# Changing a nanobody against an AfaD family invasin

The target was an AfaD family invasin from Aeromonas.

Target sequence: MAQLESPRVQDGHLLGRGRVMCGADHARFRVWMAPEYLAPDQQSYILTLVESQQARLQIRLQGHGWQKALPSESGIVRSGSESSAVFDIVAHGEQQILPGIYRLRVSGTCL

Starting nanobody, numbered sequentially along the chain: EVQLVESGGGVVQPGGSLRLSCVASRIFEIIVFMAWYRQTPGNQRDWLATISIFGDASYADSVKGRFTVSRDNAKNTVYLQMNSLRPEDTALYYCRDYNGRYWGQGTLVTVSS

Structure prediction before any mutation:
């Protein structure tokens, strides 16, 4: 039987989880996505469906211990010297999500 | 390209249980619908179950009540819990993006006494 056409996700629904790894001394972690994905609010990102540029999914990066980066930077930052830190990828706002794959590229560094 | 890896297959007696896993290999791919299929030699792949990104599941009649699909988005993993296994459940099991077109290597389940 055919599936529902589009599921509706709620704001903050967990879509995935990432980890940033550090091999050198550091006091902070930072993760972000490239500026071309930034939504107009500068606080979230817009993904497109791999097989179609018309379908969009708006997401944000967050997680326990993470805070917004300084205004001159994008993304989120977390204090700590652990060898890695976990961050969440969540839906930004209530939206319908078309079936398929949404690919994202998250950058990370240790400060 | 999406890299999905099936695991958890093995040999089990009739009436037994197994849990299969499907790992969406990277956190950088958000897959809205995941599905399980199985295939016996000489036959087409049969759809078994589908699960949405927020956990809603549907099942083929042949496995309803015996198989349960579940999903952990934090681990980028989908599971298929198979209970009350029968010899006719012997097959190669695959997971895939429900709307996709690429198959992995699968994981073999053999139900024999």
């Amino acid at each position: 039987m055919a599936q529902l056409e589009s599921p509706r996700v709620q704001d903050g629904h967990l879509l995935g989880r990432g980890r940033v790894m550090c091999g050198a001394d550091h006091a902070r972690f930072r993760v972000w996505m490239a500026p071309e994905y930034l939504a107009p609010d500068q606080q979230s990102y817009i993904l497109t469906l791999v097989e179609s540029q018309q379908a969009r999914l708006q997401i944000r990066l967050q997680g326990h211990g993470w805070q917004k980066a300084l205004p001159s930077e994008s993304g989120i930052v977390r204090s700590g010297s652990e060898s890695s830190a976990v961050f969440d990828i969540v839906a930004h706002g209530e939206q319908q999500i078309l079936p398929g794959i949404y690919r994202l590229r998250v950058s990370g560094t240790c400060l | 390209e999406v890299q999905l890896v099936e695991s958890g297959g093995g040999v089990v007696q009739p009436g037994g249980s197994l849990r299969l896993s499907c790992v969406a290999s990277r956190i950088f791919e958000i897959i809205v619908f995941m599905a399980w299929y199985r295939q016996t030699p000489g036959n087409q792949r049969d759809w078994l179950a589908t699960i949405s990104i927020f956990g809603d599941a549907s099942y083929a009649d042949s496995v309803k009540g015996r198989f349960t699909v579940s999903r952990d988005n934090a681990k980028n993993t989908v599971y298929l819990q198979m209970n009350s296994l029968r010899p006719e459940d012997t097959a190669l099991y695959y997971c895939r993006d429900y709307n996709g077109r690429y198959w992995g290597q699968g994981t073999l389940v053999t139900v024999s006494s």

Nothing here was measured; all structures and effects on binding are predictions.

## Step 1: D97→L

Binding-wise, the D97→L variant was predicted to be impaired. The change replaced a carboxylate in the nanobody's CDR3 with a branched hydrocarbon. Neither version could be placed reliably on the target, so there were no contacts to explain the loss. The starting design remained the parent, the best design so far and the basis for the next change.

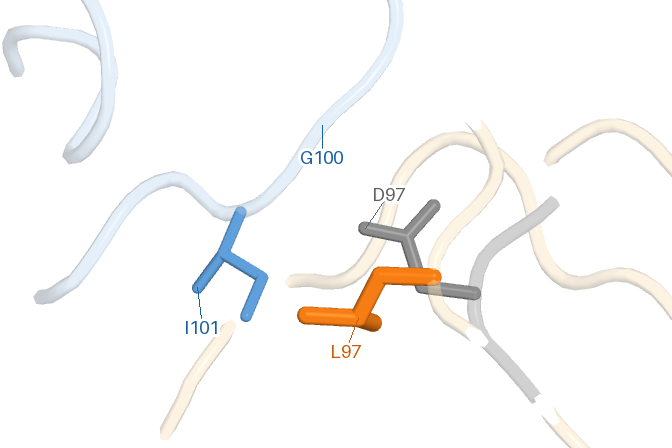
D97→L, with the old side chain in gray, the new one in orange and target residues G100 and I101 in blue. Each close-up shows one of several predicted models, with close polar atoms joined by dashes; a bond that most other predictions lack is treated as absent in the text.

## Step 2: R101→K

Predicted binding with R101→K held about level. This CDR3 change kept the positive charge while trading a guanidinium group for an amine. The binding mode stayed uncertain, and the parent kept its arginine.

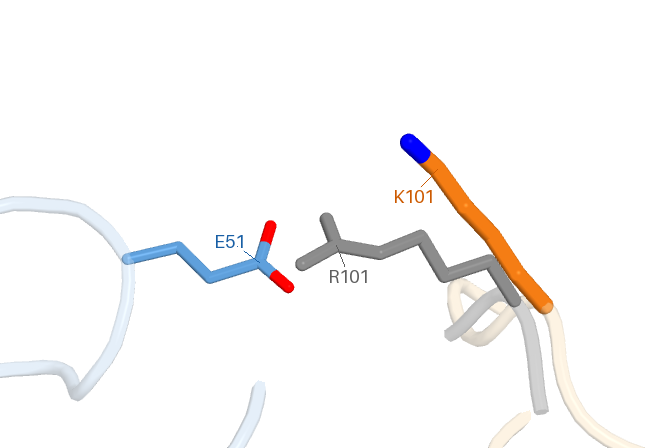
R101→K, shown with target residue E51.

## Step 3: D97→K

The binder bearing D97→K was predicted to stick about as well as the parent. Reversing this CDR3 charge still gave no trustworthy model of the complex, so the result said little about the residue's surroundings. Aspartate stayed.

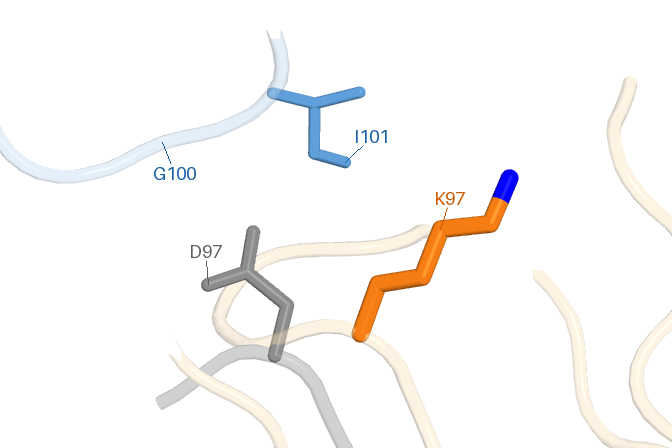
D97→K, shown with target residues G100 and I101.

## Step 4: I30→W

When I30→W was introduced, what we saw was looser predicted binding. A bulky indole replaced a compact aliphatic side chain in CDR1. It may have been too large, but with neither version docked convincingly, that was only a guess. The change was dropped.

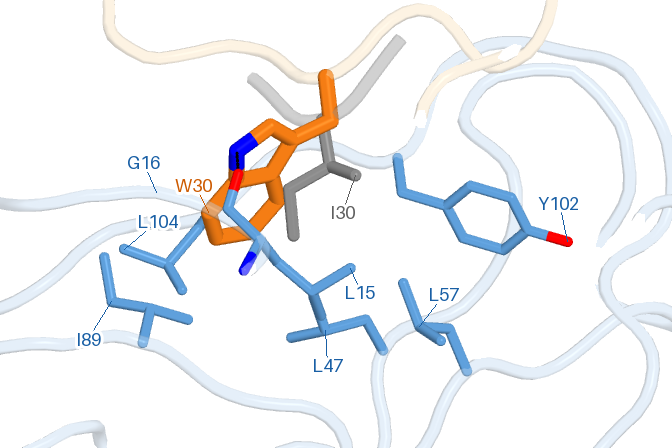
I30→W, shown with target residues including L15, L57, Y102 and L104.

## Step 5: F54→V

The outcome of F54→V was a large gain in predicted binding. With this smaller CDR2 residue, the nanobody took up a well-defined position for the first time, with V54 resting against target P7, V9 and H13.

My reading was that these target loop residues offered a shallow nonpolar patch, suited to a short branched side chain, whereas a phenyl ring kept the surrounding CDR2 from seating properly. The V54 variant became the parent.

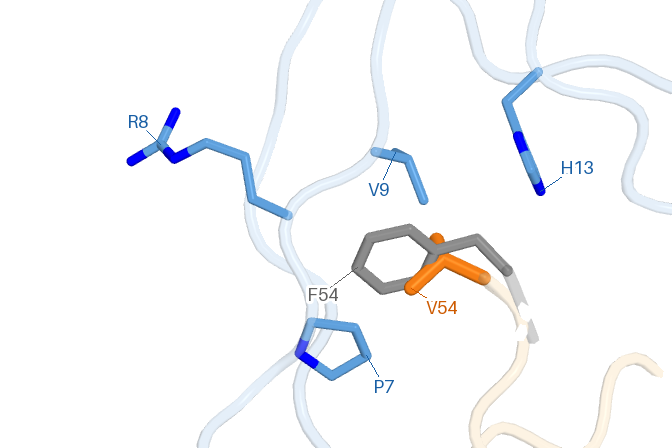
F54→V, shown with target residues P7, R8, V9 and H13.

## Step 6: I53→F

In terms of predicted binding, the I53→F variant was essentially unchanged. In CDR2, I53 lay against target P7 and L15, and its backbone hydrogen-bonded to target H13. Phenylalanine preserved all this and also reached target V9 and I97.

Elsewhere, however, binder F28 lost target G18, and binder V32 lost target I97. The ring seemed to gain contact at the expense of CDR1, with no net benefit, and isoleucine was retained.

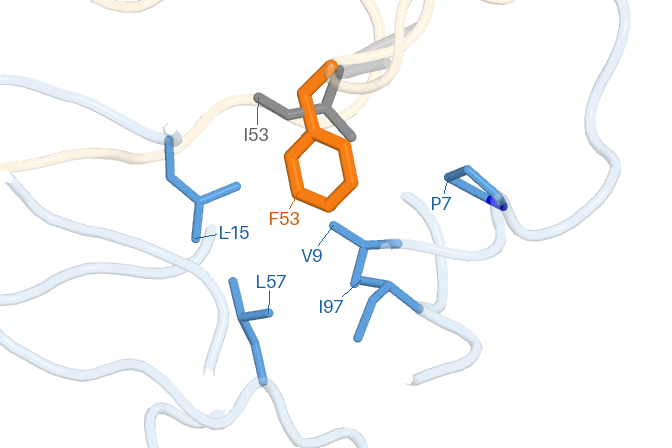
I53→F, shown with target residues P7, V9, L15, L57 and I97.

## Step 7: N99→Y

Modelled binding improved with N99→Y. The asparagine in CDR3 had only grazed target P99 and G100. Tyrosine packed against target M1 and P99 and formed a hydrogen bond to the backbone of target L4. Its binder neighbour Y98 also gained a hydrogen bond, to the backbone of target A2.

A larger, more hydrophobic side chain probably suited the methionine and proline surfaces better than a small amide, although this step could not separate packing from hydrogen bonding. Y99 was carried forward alongside V54.

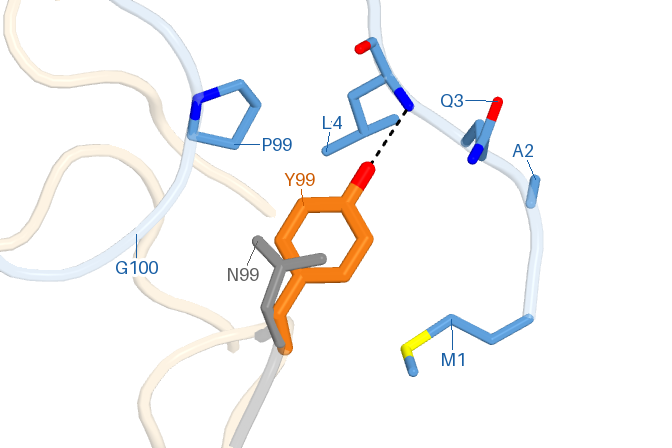
N99→Y, shown with target residues M1 to L4, P99 and G100.

## Step 8: I53→W

The binder carrying I53→W was predicted to stick far worse than the parent. Isoleucine had contacted target L15 and made its backbone hydrogen bond to target H13; with tryptophan, the nanobody no longer had a reliable placement at all. Since phenylalanine had been tolerated, I inferred that the site could take one ring but not the larger fused indole. I53 stayed.

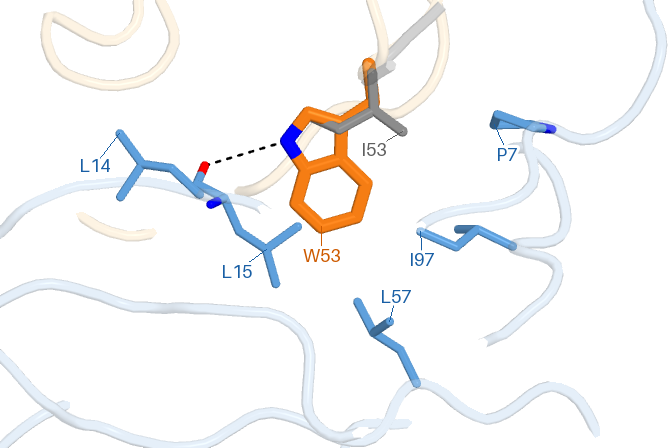
I53→W, shown with target residues P7, L14, L15, L57 and I97.

## Step 9: R96→D

Introducing R96→D gave looser binding in the prediction. This CDR3 arginine only brushed target M1, and aspartate made no lasting contact. Nearby, binder Y98 lost its hydrogen bond to target A2, while binder Y99 lost both its packing on target M1 and its bond to target L4.

The effect looked indirect. Arginine may have helped shape CDR3, and a second negative charge beside binder D97 may have disturbed the loop. The parent was kept.

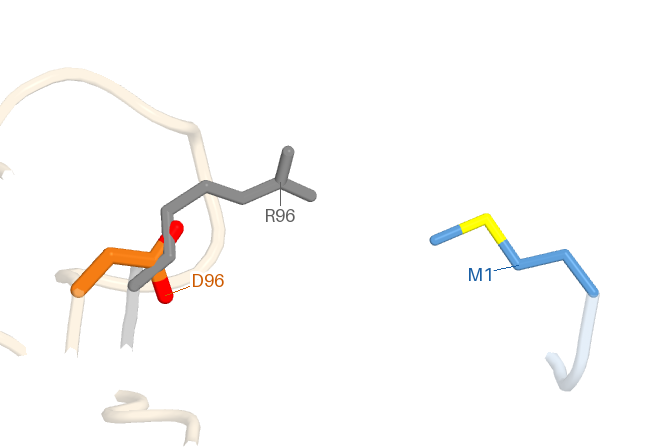
R96→D, shown with target residue M1.

## Step 10: I27→Q

The result of I27→Q was a gain in computed binding. Neither residue at this CDR1 position touched the target consistently, so the contacts did not explain the improvement. A polar amide might sit more comfortably than isoleucine at an exposed site, but that was speculation. Q27 joined V54 and Y99 in the parent.

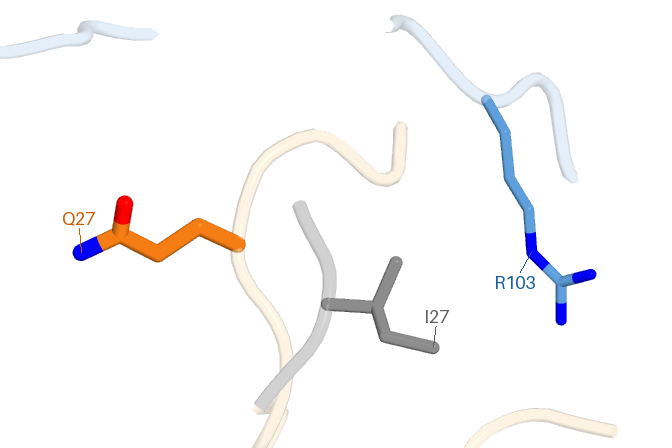
I27→Q, shown with target residue R103.

## Step 11: V32→L

As for binding, the V32→L variant was predicted to be impaired. In CDR1, V32 nestled among target P7, I97, P99 and Y102 and shared a main-chain hydrogen bond with target G100. Leucine lost that bond and the contact with P7. Binder F28 also came away from target F87 and I89, and binder V2 from target I101.

New contacts, from binder N73, N76 and Y99 to target L14, the R17 backbone and L4 respectively, did not compensate. The longer side chain probably pushed the CDR1 backbone off its partner. Valine was kept.

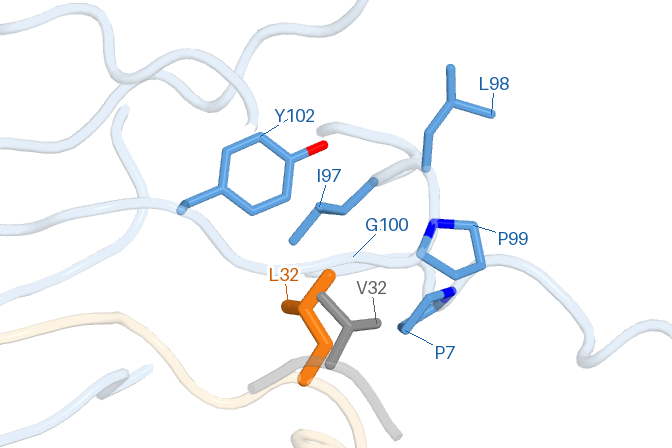
V32→L, shown with target residues P7, I97 to G100, and Y102.

## Step 12: V32→F

Predicted binding with V32→F worsened sharply. Phenylalanine retained target I97 and Y102 and reached L57, but gave up P7, P99 and the main-chain bond to G100. Binder E29 and D97 both lost target I101, and binder A74 lost target R17, although binder T50 picked up target L4.

Together with the leucine result, this suggested a size limit: both replacements were hydrophobic, both broke the backbone pairing, and the larger cost more. V32 again stayed.

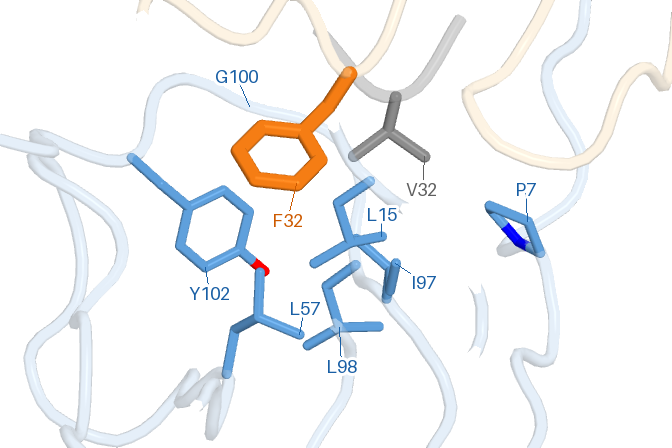
V32→F, shown with target residues including P7, L57, I97, G100 and Y102.

## Step 13: Y99→L

The binder bearing Y99→L was expected to hold the target about as well as the parent. Leucine kept target P99 and packed against target L4 in place of M1. The hydrogen bond to the L4 backbone disappeared, as did the one from binder Y98 to target A2.

That these bonds could go at so little cost suggested that nonpolar coverage mattered most at position 99. It also made their loss an incomplete explanation for R96→D. Leucine offered no advantage, so tyrosine remained.

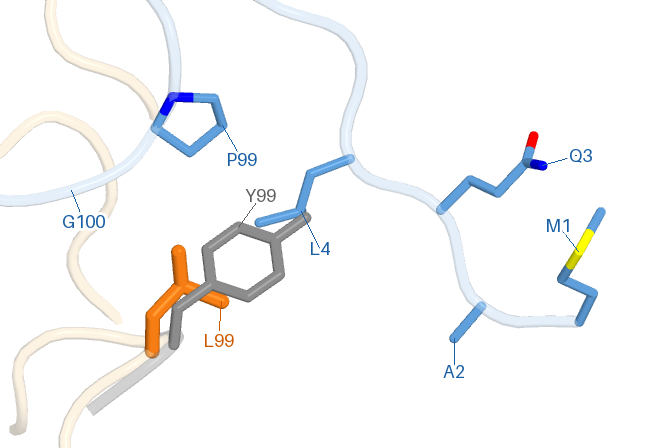
Y99→L, shown with target residues M1 to L4, P99 and G100.

## Step 14: Y98→K

With Y98→K in place, we saw looser modelled binding. This CDR3 tyrosine had covered target M1 and L4 and hydrogen-bonded to the A2 backbone, whereas lysine found no stable partner. Binder Y99 also lost its hold on target M1 and L4, and binder I53 lost target L15; only binder S58 gained a contact, with target L4.

A flexible, charged side chain was presumably a poor substitute for a ring on this hydrophobic N-terminal stretch. The change was discarded.

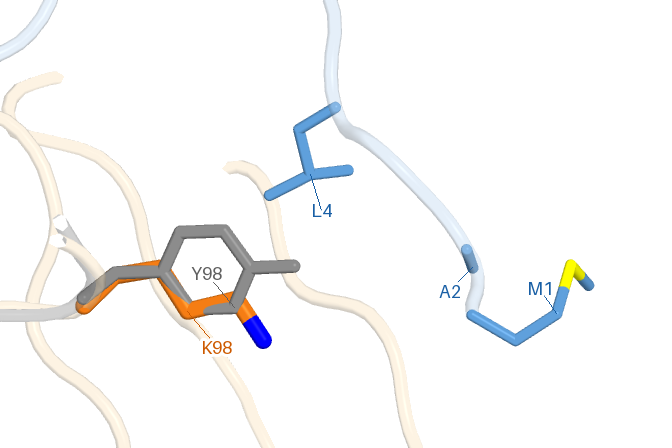
Y98→K, shown with target residues M1, A2 and L4.

## Step 15: F33→A

The outcome of F33→A was a loss of predicted binding. The CDR1 phenylalanine had spanned target L4, P7 and P99, bridging two segments far apart in sequence. Alanine scarcely reached L4, and a new contact between binder Y99 and target Q3 did not make up the difference. Removing the ring likely left nonpolar surface uncovered, and F33 was retained.

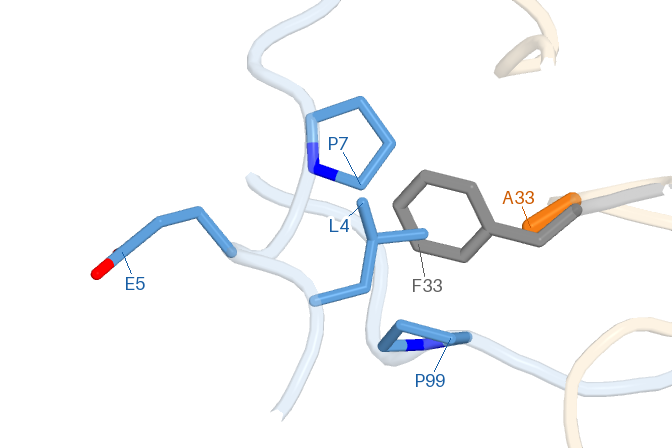
F33→A, shown with target residues L4, E5, P7 and P99.

## Step 16: F33→D

Binding-wise, the F33→D variant was severely impaired in the prediction. Aspartate kept none of the ring's contacts with target L4, P7 and P99, and the nanobody shifted on the target. Binder V2 and D97 lost target I101, and binder F28 lost target I89.

Beyond removing the packing, as alanine had, aspartate would have had to shed water to sit against leucine and prolines, which plausibly explained the heavier penalty. The parent stood.

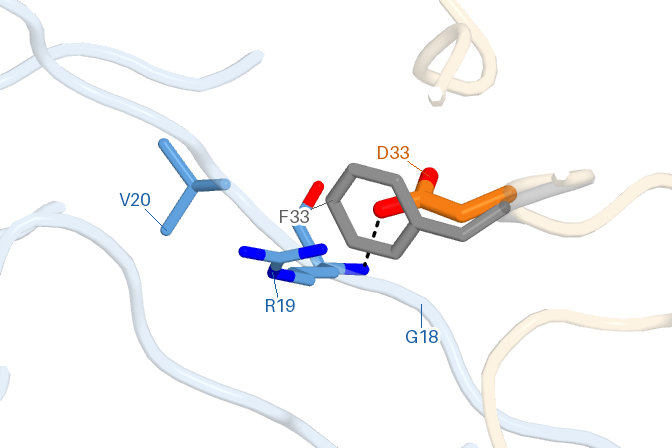
F33→D, with the old binder laid onto the new pose, shown with target residues G18, R19 and V20.

## Step 17: V54→F

Computed binding with V54→F, a return to the starting residue, worsened greatly. Phenylalanine touched target P7, V9 and H13, as valine had, and added R8, but binder S52 lost its contact with target P7.

Those small differences hardly accounted for so large a drop. The result did agree with step 5, however, and with the idea that a ring here hindered the seating of CDR2 even while touching more of the target. Valine was kept.

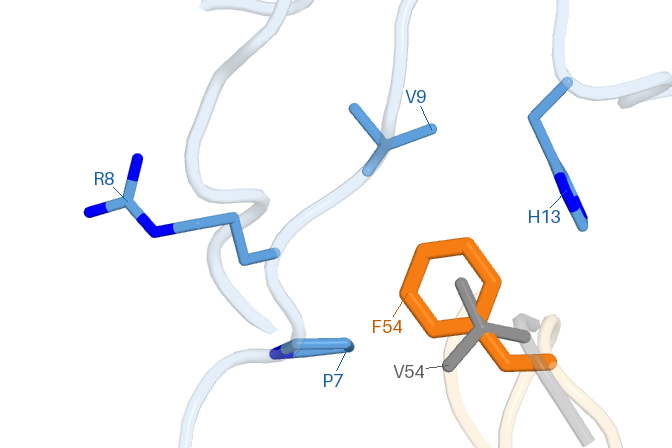
V54→F, shown with target residues P7, R8, V9 and H13.

## The resulting design

The best design carried I27→Q, F54→V and N99→Y. It was predicted to bind far better than the starting nanobody, with a confidently modelled interface.

Final sequence: EVQLVESGGGVVQPGGSLRLSCVASRQFEIIVFMAWYRQTPGNQRDWLATISIVGDASYADSVKGRFTVSRDNAKNTVYLQMNSLRPEDTALYYCRDYYGRYWGQGTLVTVSS

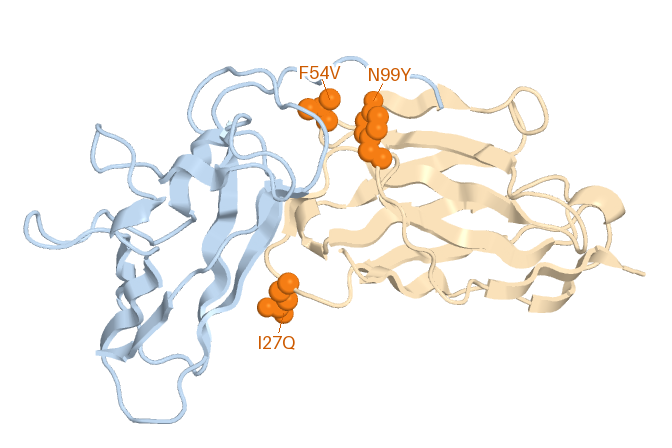
The whole final complex, with the target in pale blue, the binder in pale orange and the side chains that differ from the start as orange spheres.

## What this target wants from a binder

The predictions favored a mostly hydrophobic interface, aligned by backbone hydrogen bonds. CDR1 formed its centre, where binder F28, I30 and V32 paired main chain to main chain with target L104, Y102 and G100 respectively. Binder F28 also packed against target F87, I89 and V106, and binder I30 against target L15 and L57. Binder E29 made a salt bridge with target R103, although its contribution was never tested.

Side-chain size appeared to matter as much as hydrophobicity. The models preferred a small branched valine at binder positions 32 and 54, isoleucine or phenylalanine at 53, and the aromatic F33 over target L4, P7 and P99. At the target's N-terminus, they favored binder Y98 and a sizeable hydrophobic residue at 99, either tyrosine or leucine. Binder Q27 and R96 were also preferred to the alternatives tried, despite making little or no direct contact.

The predictions argued against extra bulk at binder positions 32 and 54, tryptophan at 53, trimming the ring from 33, and putting a charge in place of F33 or Y98. A larger side chain seemed to help only where it covered nonpolar surface without displacing the contacts around it.